# Substitutions in a minibinder against a BON domain-containing protein

The target is a BON domain-containing protein.

Target sequence: MYMPWPLPDENWFADTSRQPEPDHEDLRLEALVAQRLSIDWTTRRQQITVAVQNRVVILAGVVSNANARQVAADLAYDVPGVFDICNTLRLSGPRRSHR

Starting binder sequence: PSLDDFYDLAESLLDSVMDSARRAGEMEYEDFVRFANKFDRAMREFKRENPGLADEADDIFNEIIDRFFDFMRRNPELAGGNARFFDKIFNQ

All structures and binding outcomes described here are computed predictions, not measurements.

## F32Y, F61A and N82Y

Together, F32Y, F61A and N82Y appear to impair predicted binding severely. In the starting binder, Phe32 rests against the target's Ile58, Cys86 and Thr88, Phe61 lies against target Arg69 and Thr88, and Asn82 hydrogen-bonds to target Gln53. The mutant cannot be placed reliably, so its contacts are unknown. Burying a hydroxyl or removing a ring could be costly, but no single substitution can be blamed. The starting sequence remains the working design.

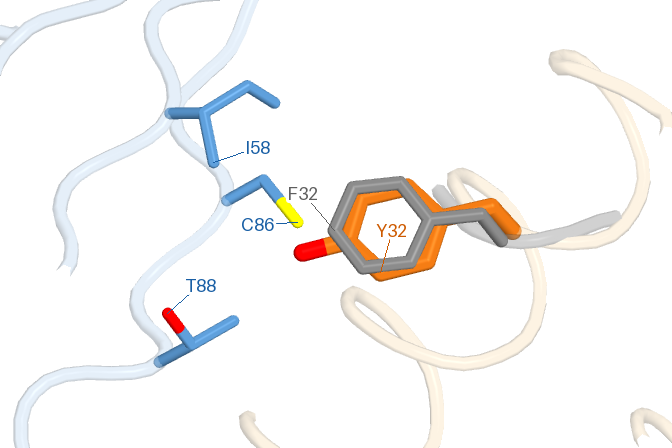
F32Y is overlaid on the earlier pose near target Ile58, Cys86 and Thr88, with the old side chain gray, the new one orange and target residues blue. Each close-up shows one of several predicted models, with close polar atoms joined by dashes; a bond that most other predictions lack is treated as absent in the text.

## M43R

For M43R, the predicted result is a loss of binding relative to the working design. Met43, on binder helix 2, only grazes the target's Arg69, and an arginine here brings a second positive charge close to it. Repulsion probably outweighs the polar contacts gained elsewhere. Met43 stays.

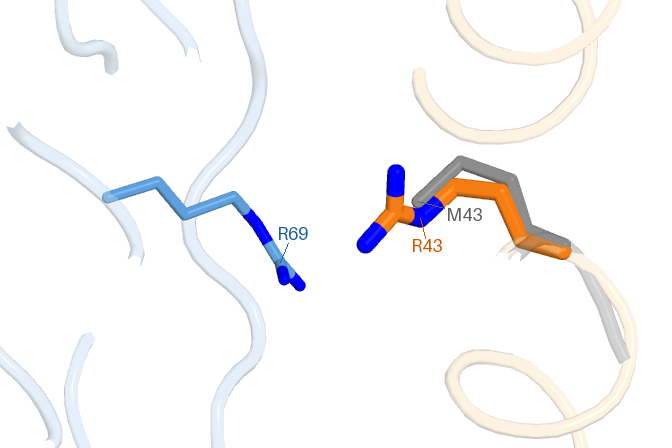
M43R is shown beside target Arg69, with the old binder overlaid on the new pose.

## K88Q

The K88Q mutant shows poorer predicted binding. Lys88, on binder helix 4, forms a salt bridge with the target's Glu30, hydrogen-bonds to its Val50 backbone and lies against its Thr49 and Ala51. Glutamine keeps only the Ala51 contact, which suggests that lysine's charge and reach both matter. Lys88 is retained.

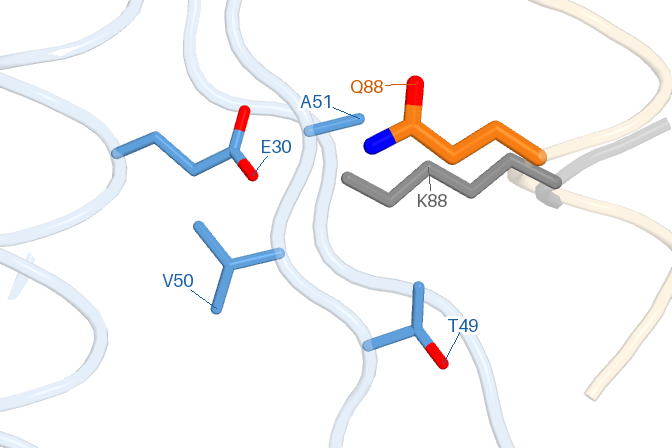
K88Q is shown with target Glu30, Thr49, Val50 and Ala51.

## F85V

Where F85V is made, the binder's predicted affinity climbs. Phe85, on helix 4, covers the target's strand residues Ala51, Gln53 and Ile58, and valine keeps the first two. Meanwhile binder Tyr29 gains contact with target Val56 and Ile58, plus a hydrogen bond to the Val56 backbone. The smaller side chain may let helix 2 settle more closely against the strands. F85V enters the working design.

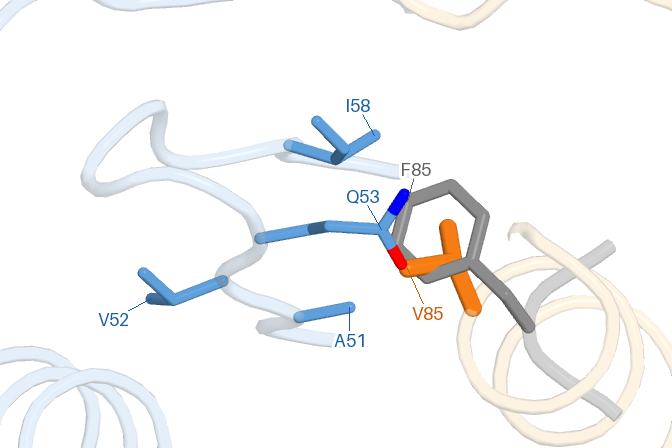
F85V is shown with target Ala51, Val52, Gln53 and Ile58.

## R84A

Modelling suggests that R84A has little effect on recognition of the target. Arg84, on binder helix 4, forms a salt bridge with target Glu30 and a hydrogen bond to the target's Val52 backbone. Alanine makes no lasting contact, and binder Tyr29 loses its hydrogen bond to target Val56. These bonds apparently add little, perhaps because water competes for them. The substitution is not adopted.

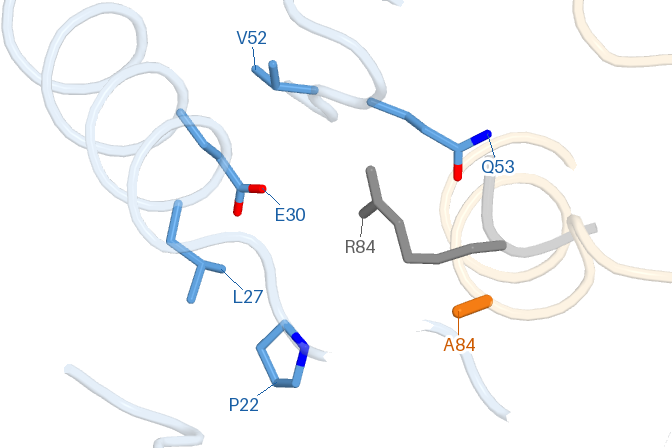
R84A is shown with target Pro22, Leu27, Glu30, Val52 and Gln53.

## D40L, F61L and Q92L

Combining D40L, F61L and Q92L appears to weaken modelled binding greatly. On binder helix 2, Leu40 trades aspartate's salt bridge with target Arg69 for contact with target Asn87. Leu61 still reaches Arg69 but loses target Thr88, and the binder's terminal Leu92 gives up glutamine's contact with target Thr49. Leaving Arg69 without its acidic partner is a plausible cost, though this mutant does not isolate it. None of the three is kept.

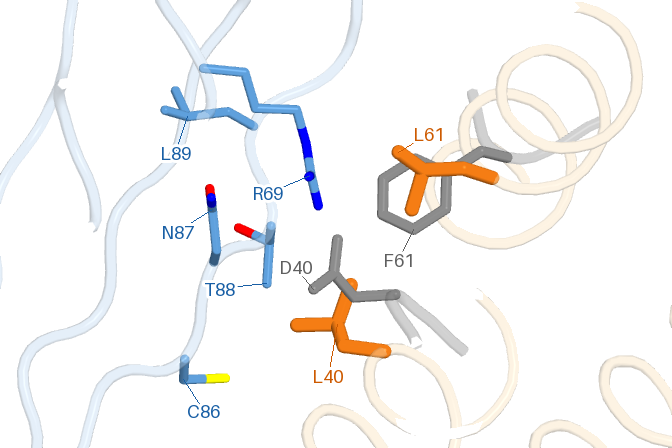
F61L and D40L are shown with target Arg69 and Cys86 through Leu89.

## V33M, N62W and I89F

With V33M, N62W and I89F, the computed result is a large loss of binding against the working design. Beforehand, binder Val33 touches target Val56 and Cys86, Asn62 lies along target Arg90 and hydrogen-bonds to the neighbouring Leu91 backbone, and Ile89 meets target Ala60. No dependable arrangement emerges for the mutant. All three replacements are larger, so crowding is possible, but there are no contacts to confirm it. The mutant is set aside.

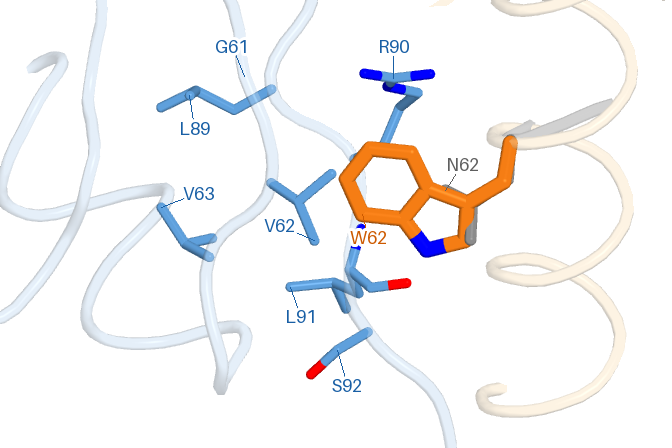
N62W is overlaid on the earlier pose near target Gly61 through Val63 and Leu89 through Ser92.

## F61V, N82S and R84Q

The mutant carrying F61V, N82S and R84Q shows much poorer predicted binding. Binder Val61 loses target Thr88 and scarcely reaches Arg69. Ser82 preserves the binder loop's hydrogen bond to target Gln53, while Gln84 loses arginine's bonds to target Glu30 and Val52. Since R84A alone is tolerated, suspicion falls on the missing ring at position 61, although that remains an inference. The working design is unchanged.

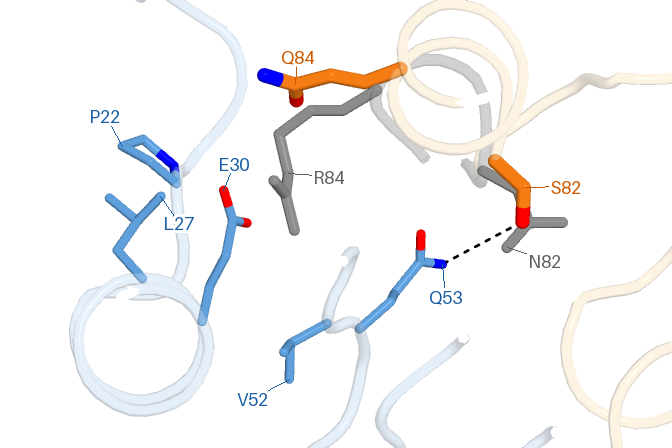
R84Q and N82S are shown with target Pro22, Leu27, Glu30, Val52 and Gln53.

## D58L

With D58L in place, predicted affinity falls. Asp58, on binder helix 3, sits against Leu91 in a target loop, and leucine does the same, so the contacts do not explain the loss. A hydrophobic neighbour on the target is evidently not enough to make leucine the better choice. Asp58 stays.

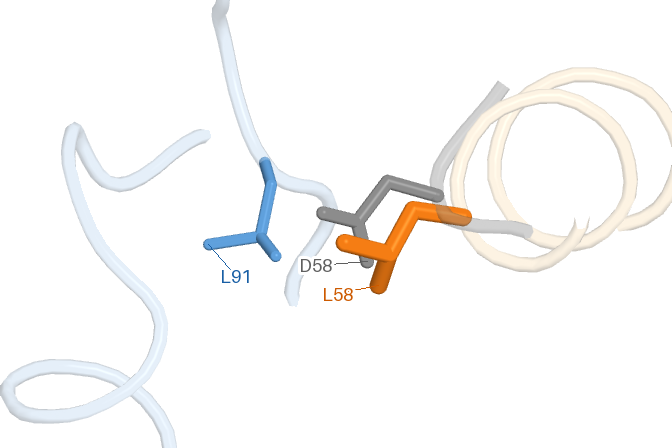
D58L is shown beside target Leu91.

## D55Y, V85I and K88N

The model suggests that D55Y, V85I and K88N together strongly hinder recognition of the target. Binder position 55 stays peripheral, brushing target Pro94 instead of Ser97. The binder's Ile85 adds target Ile58 to valine's contacts, but Asn88 loses the salt bridge to target Glu30 and the hydrogen bond to target Val50. That echoes K88Q, though the other substitutions may contribute. None is carried forward.

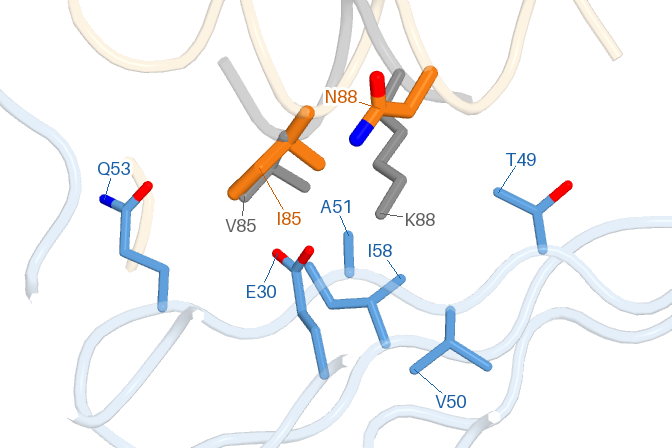
V85I and K88N are shown with target Glu30, Thr49 through Ala51, Gln53 and Ile58.

## D58V, F61H and V85N

As a set, D58V, F61H and V85N appear to impair predicted binding. Binder Val58 still meets target Leu91, but His61 only skims target Arg69 and Leu89, where phenylalanine rests on Arg69 and Thr88. Asn85 keeps target Ala51 and hydrogen-bonds to Gln53, while binder Arg84 loses its polar contacts. The new hydrogen bond seemingly cannot offset the combined cost, and the working design stands.

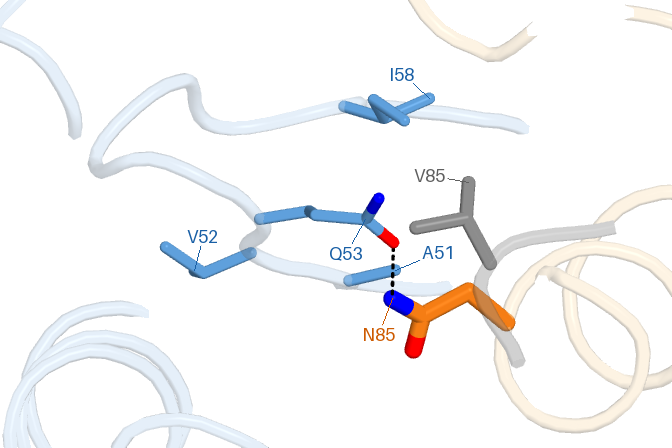
V85N is shown with target Ala51, Val52, Gln53 and Ile58.

## N37R

For N37R, the predicted result is a gain in binding over the working design. Asn37, on binder helix 2, hydrogen-bonds to the backbone of target Ile85. Arginine instead lies along target Asp84 and forms a salt bridge with it. Nearby packing shifts too, with binder Ala36 replacing Phe32 against target Cys86. The charge pairing is the likeliest source of the gain, and N37R joins F85V in the working design.

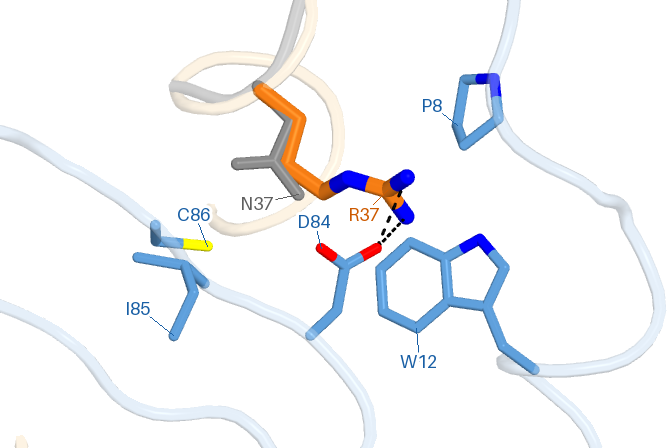
N37R is shown with target Trp12, Asp84, Ile85 and Cys86, with the old binder overlaid on the new pose.

## V33I

The V33I mutant shows essentially unchanged predicted binding. On binder helix 2, isoleucine keeps valine's contact with target Cys86 and also reaches target Ile58. Binder Phe32 regains Cys86, but Ala36, Ile65 and Phe69 each lose a contact, so the changes may cancel. Val33 is retained.

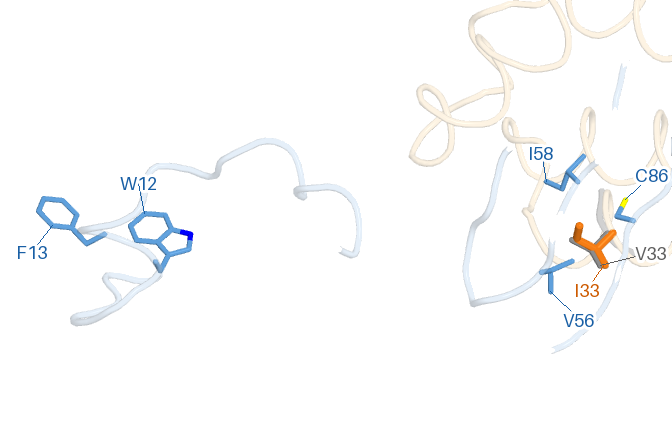
V33I is shown with target Trp12, Phe13, Val56, Ile58 and Cys86.

## R37Y, R41V and A42N

Where R37Y, R41V and A42N are made, modelled affinity drops. Binder Tyr37 cannot reproduce arginine's salt bridge and hardly meets target Asp84. Binder positions 41 and 42 have no persistent target contact before or after. The lost charge pair is the visible explanation, although valine and asparagine might also make helix 2 less stable. The mutant is not adopted.

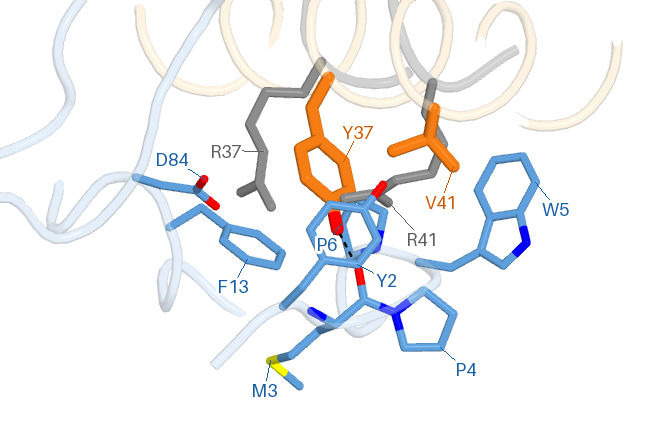
R37Y and R41V are shown with target Tyr2 through Pro6, Phe13 and Asp84.

## K38R

Modelling suggests that K38R leaves recognition of the target about the same. Neither side chain at this position on binder helix 2 engages the target consistently, and the charge is conserved. Lys38 stays.

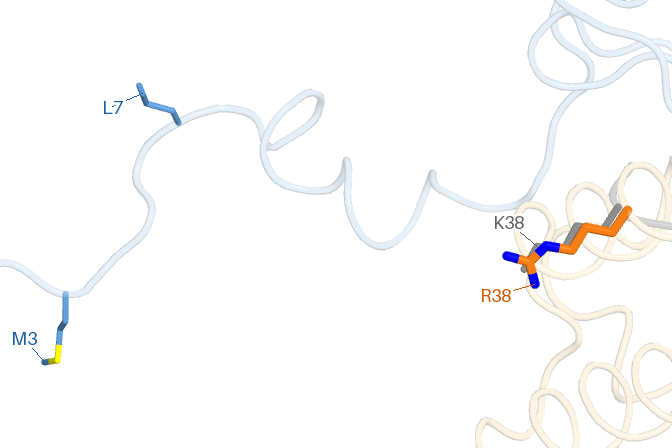
K38R is shown with target Met3 and Leu7.

## E30L

E30L appears to have no appreciable effect on predicted binding. This is the binder's own Glu30, on helix 2, and neither it nor leucine holds a contact with the target, which probably explains the tolerance. The working design keeps glutamate.

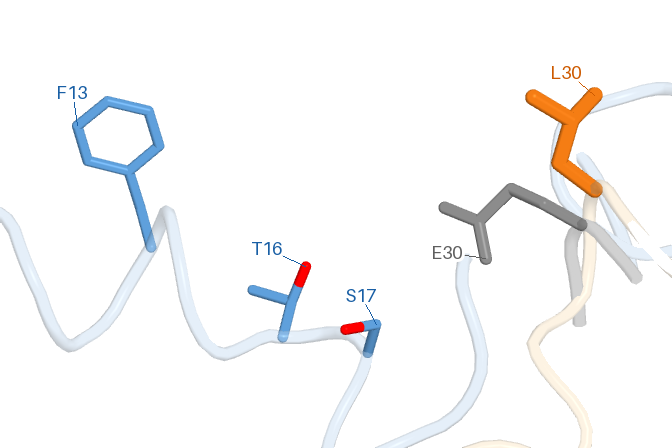
The binder's E30L is shown with target Phe13, Thr16 and Ser17.

## Y29F, A36V and R37N

For Y29F, A36V and R37N together, the computed result is a gain in binding over the working design. Binder Phe29 gives up tyrosine's hydrogen bond to the target's Gln53 backbone, but keeps contact with target Gln53, Asn54 and Ile58 and adds Val56. Binder Val36 extends alanine's contact with target Cys86 to Asn87 and Thr88, and Phe32 regains Cys86 and Thr88, while helix 3 sheds some packing. Asn37 exchanges the salt bridge with target Asp84 for its earlier hydrogen bond to the target's Ile85 backbone.

Broader nonpolar packing along helix 2 plausibly outweighs the lost salt bridge. The credit cannot be divided, however, and the result does not show that asparagine is preferable to arginine. All three substitutions are carried forward.

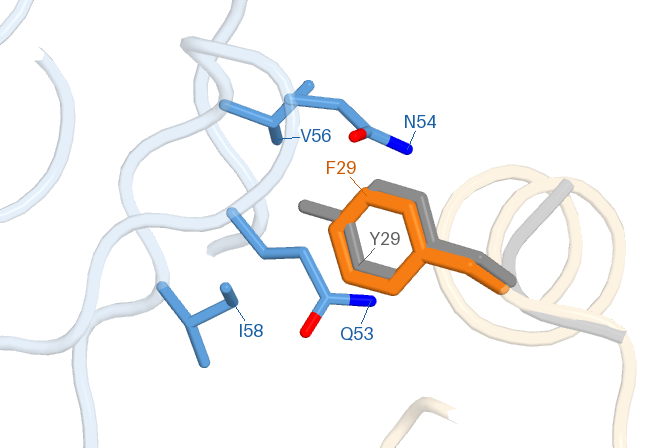
Y29F is shown with target Gln53, Asn54, Val56 and Ile58, with the old binder overlaid on the new pose.

## The resulting design

The best design in the series differs from the start by Y29F, A36V and F85V. It is predicted to bind far better than the starting binder, and its interface is modelled with confidence.

Final binder sequence: PSLDDFYDLAESLLDSVMDSARRAGEMEFEDFVRFVNKFDRAMREFKRENPGLADEADDIFNEIIDRFFDFMRRNPELAGGNARVFDKIFNQ

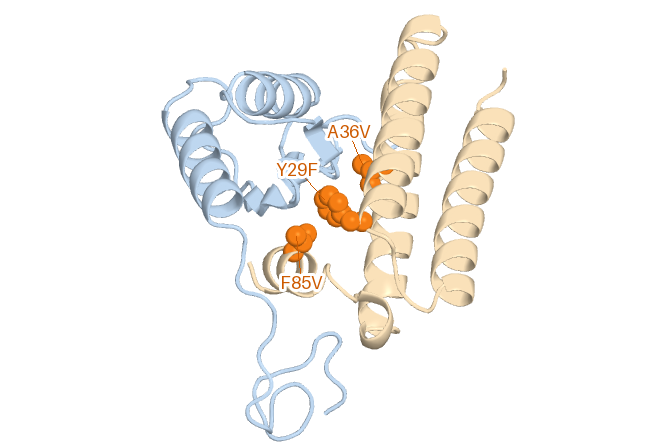
The whole complex is shown with the target pale blue, the binder pale orange and the side chains of Y29F, A36V and F85V as orange spheres.

## What this target wants from a binder

The predictions favor a nonpolar face on binder helix 2 against the target's strands, particularly its Val56, Ile58, Cys86 and Thr88. Phenylalanines at binder positions 29 and 32 and valines at 33 and 36 supply that face, with isoleucine tolerated at 33. On helix 4, compact valine is favored over phenylalanine at 85, and Ile89 covers target Ala60.

Around this patch, the predictions favor complementary charges. Binder Lys88, paired with target Glu30, is supported by a single substitution. So is Arg37 opposite target Asp84, although the best design has asparagine there and arginine is untested alongside Phe29 and Val36. Binder Asp40 and Phe61 engage target Arg69, while Asp58, Asn62, Ile65 and Asp66 meet the target loop at Arg90 and Leu91. Every mutant replacing Phe61 fares worse, but always with other substitutions present, so keeping the ring is prudent rather than proven.

The predictions argue against a positive charge at binder position 43, a shorter neutral side chain at 88, leucine at 58, and enlarging 33, 62 and 89 together. The single substitutions tried at binder positions 30, 38 and 84 make little predicted difference, so those sites appear to offer the most freedom.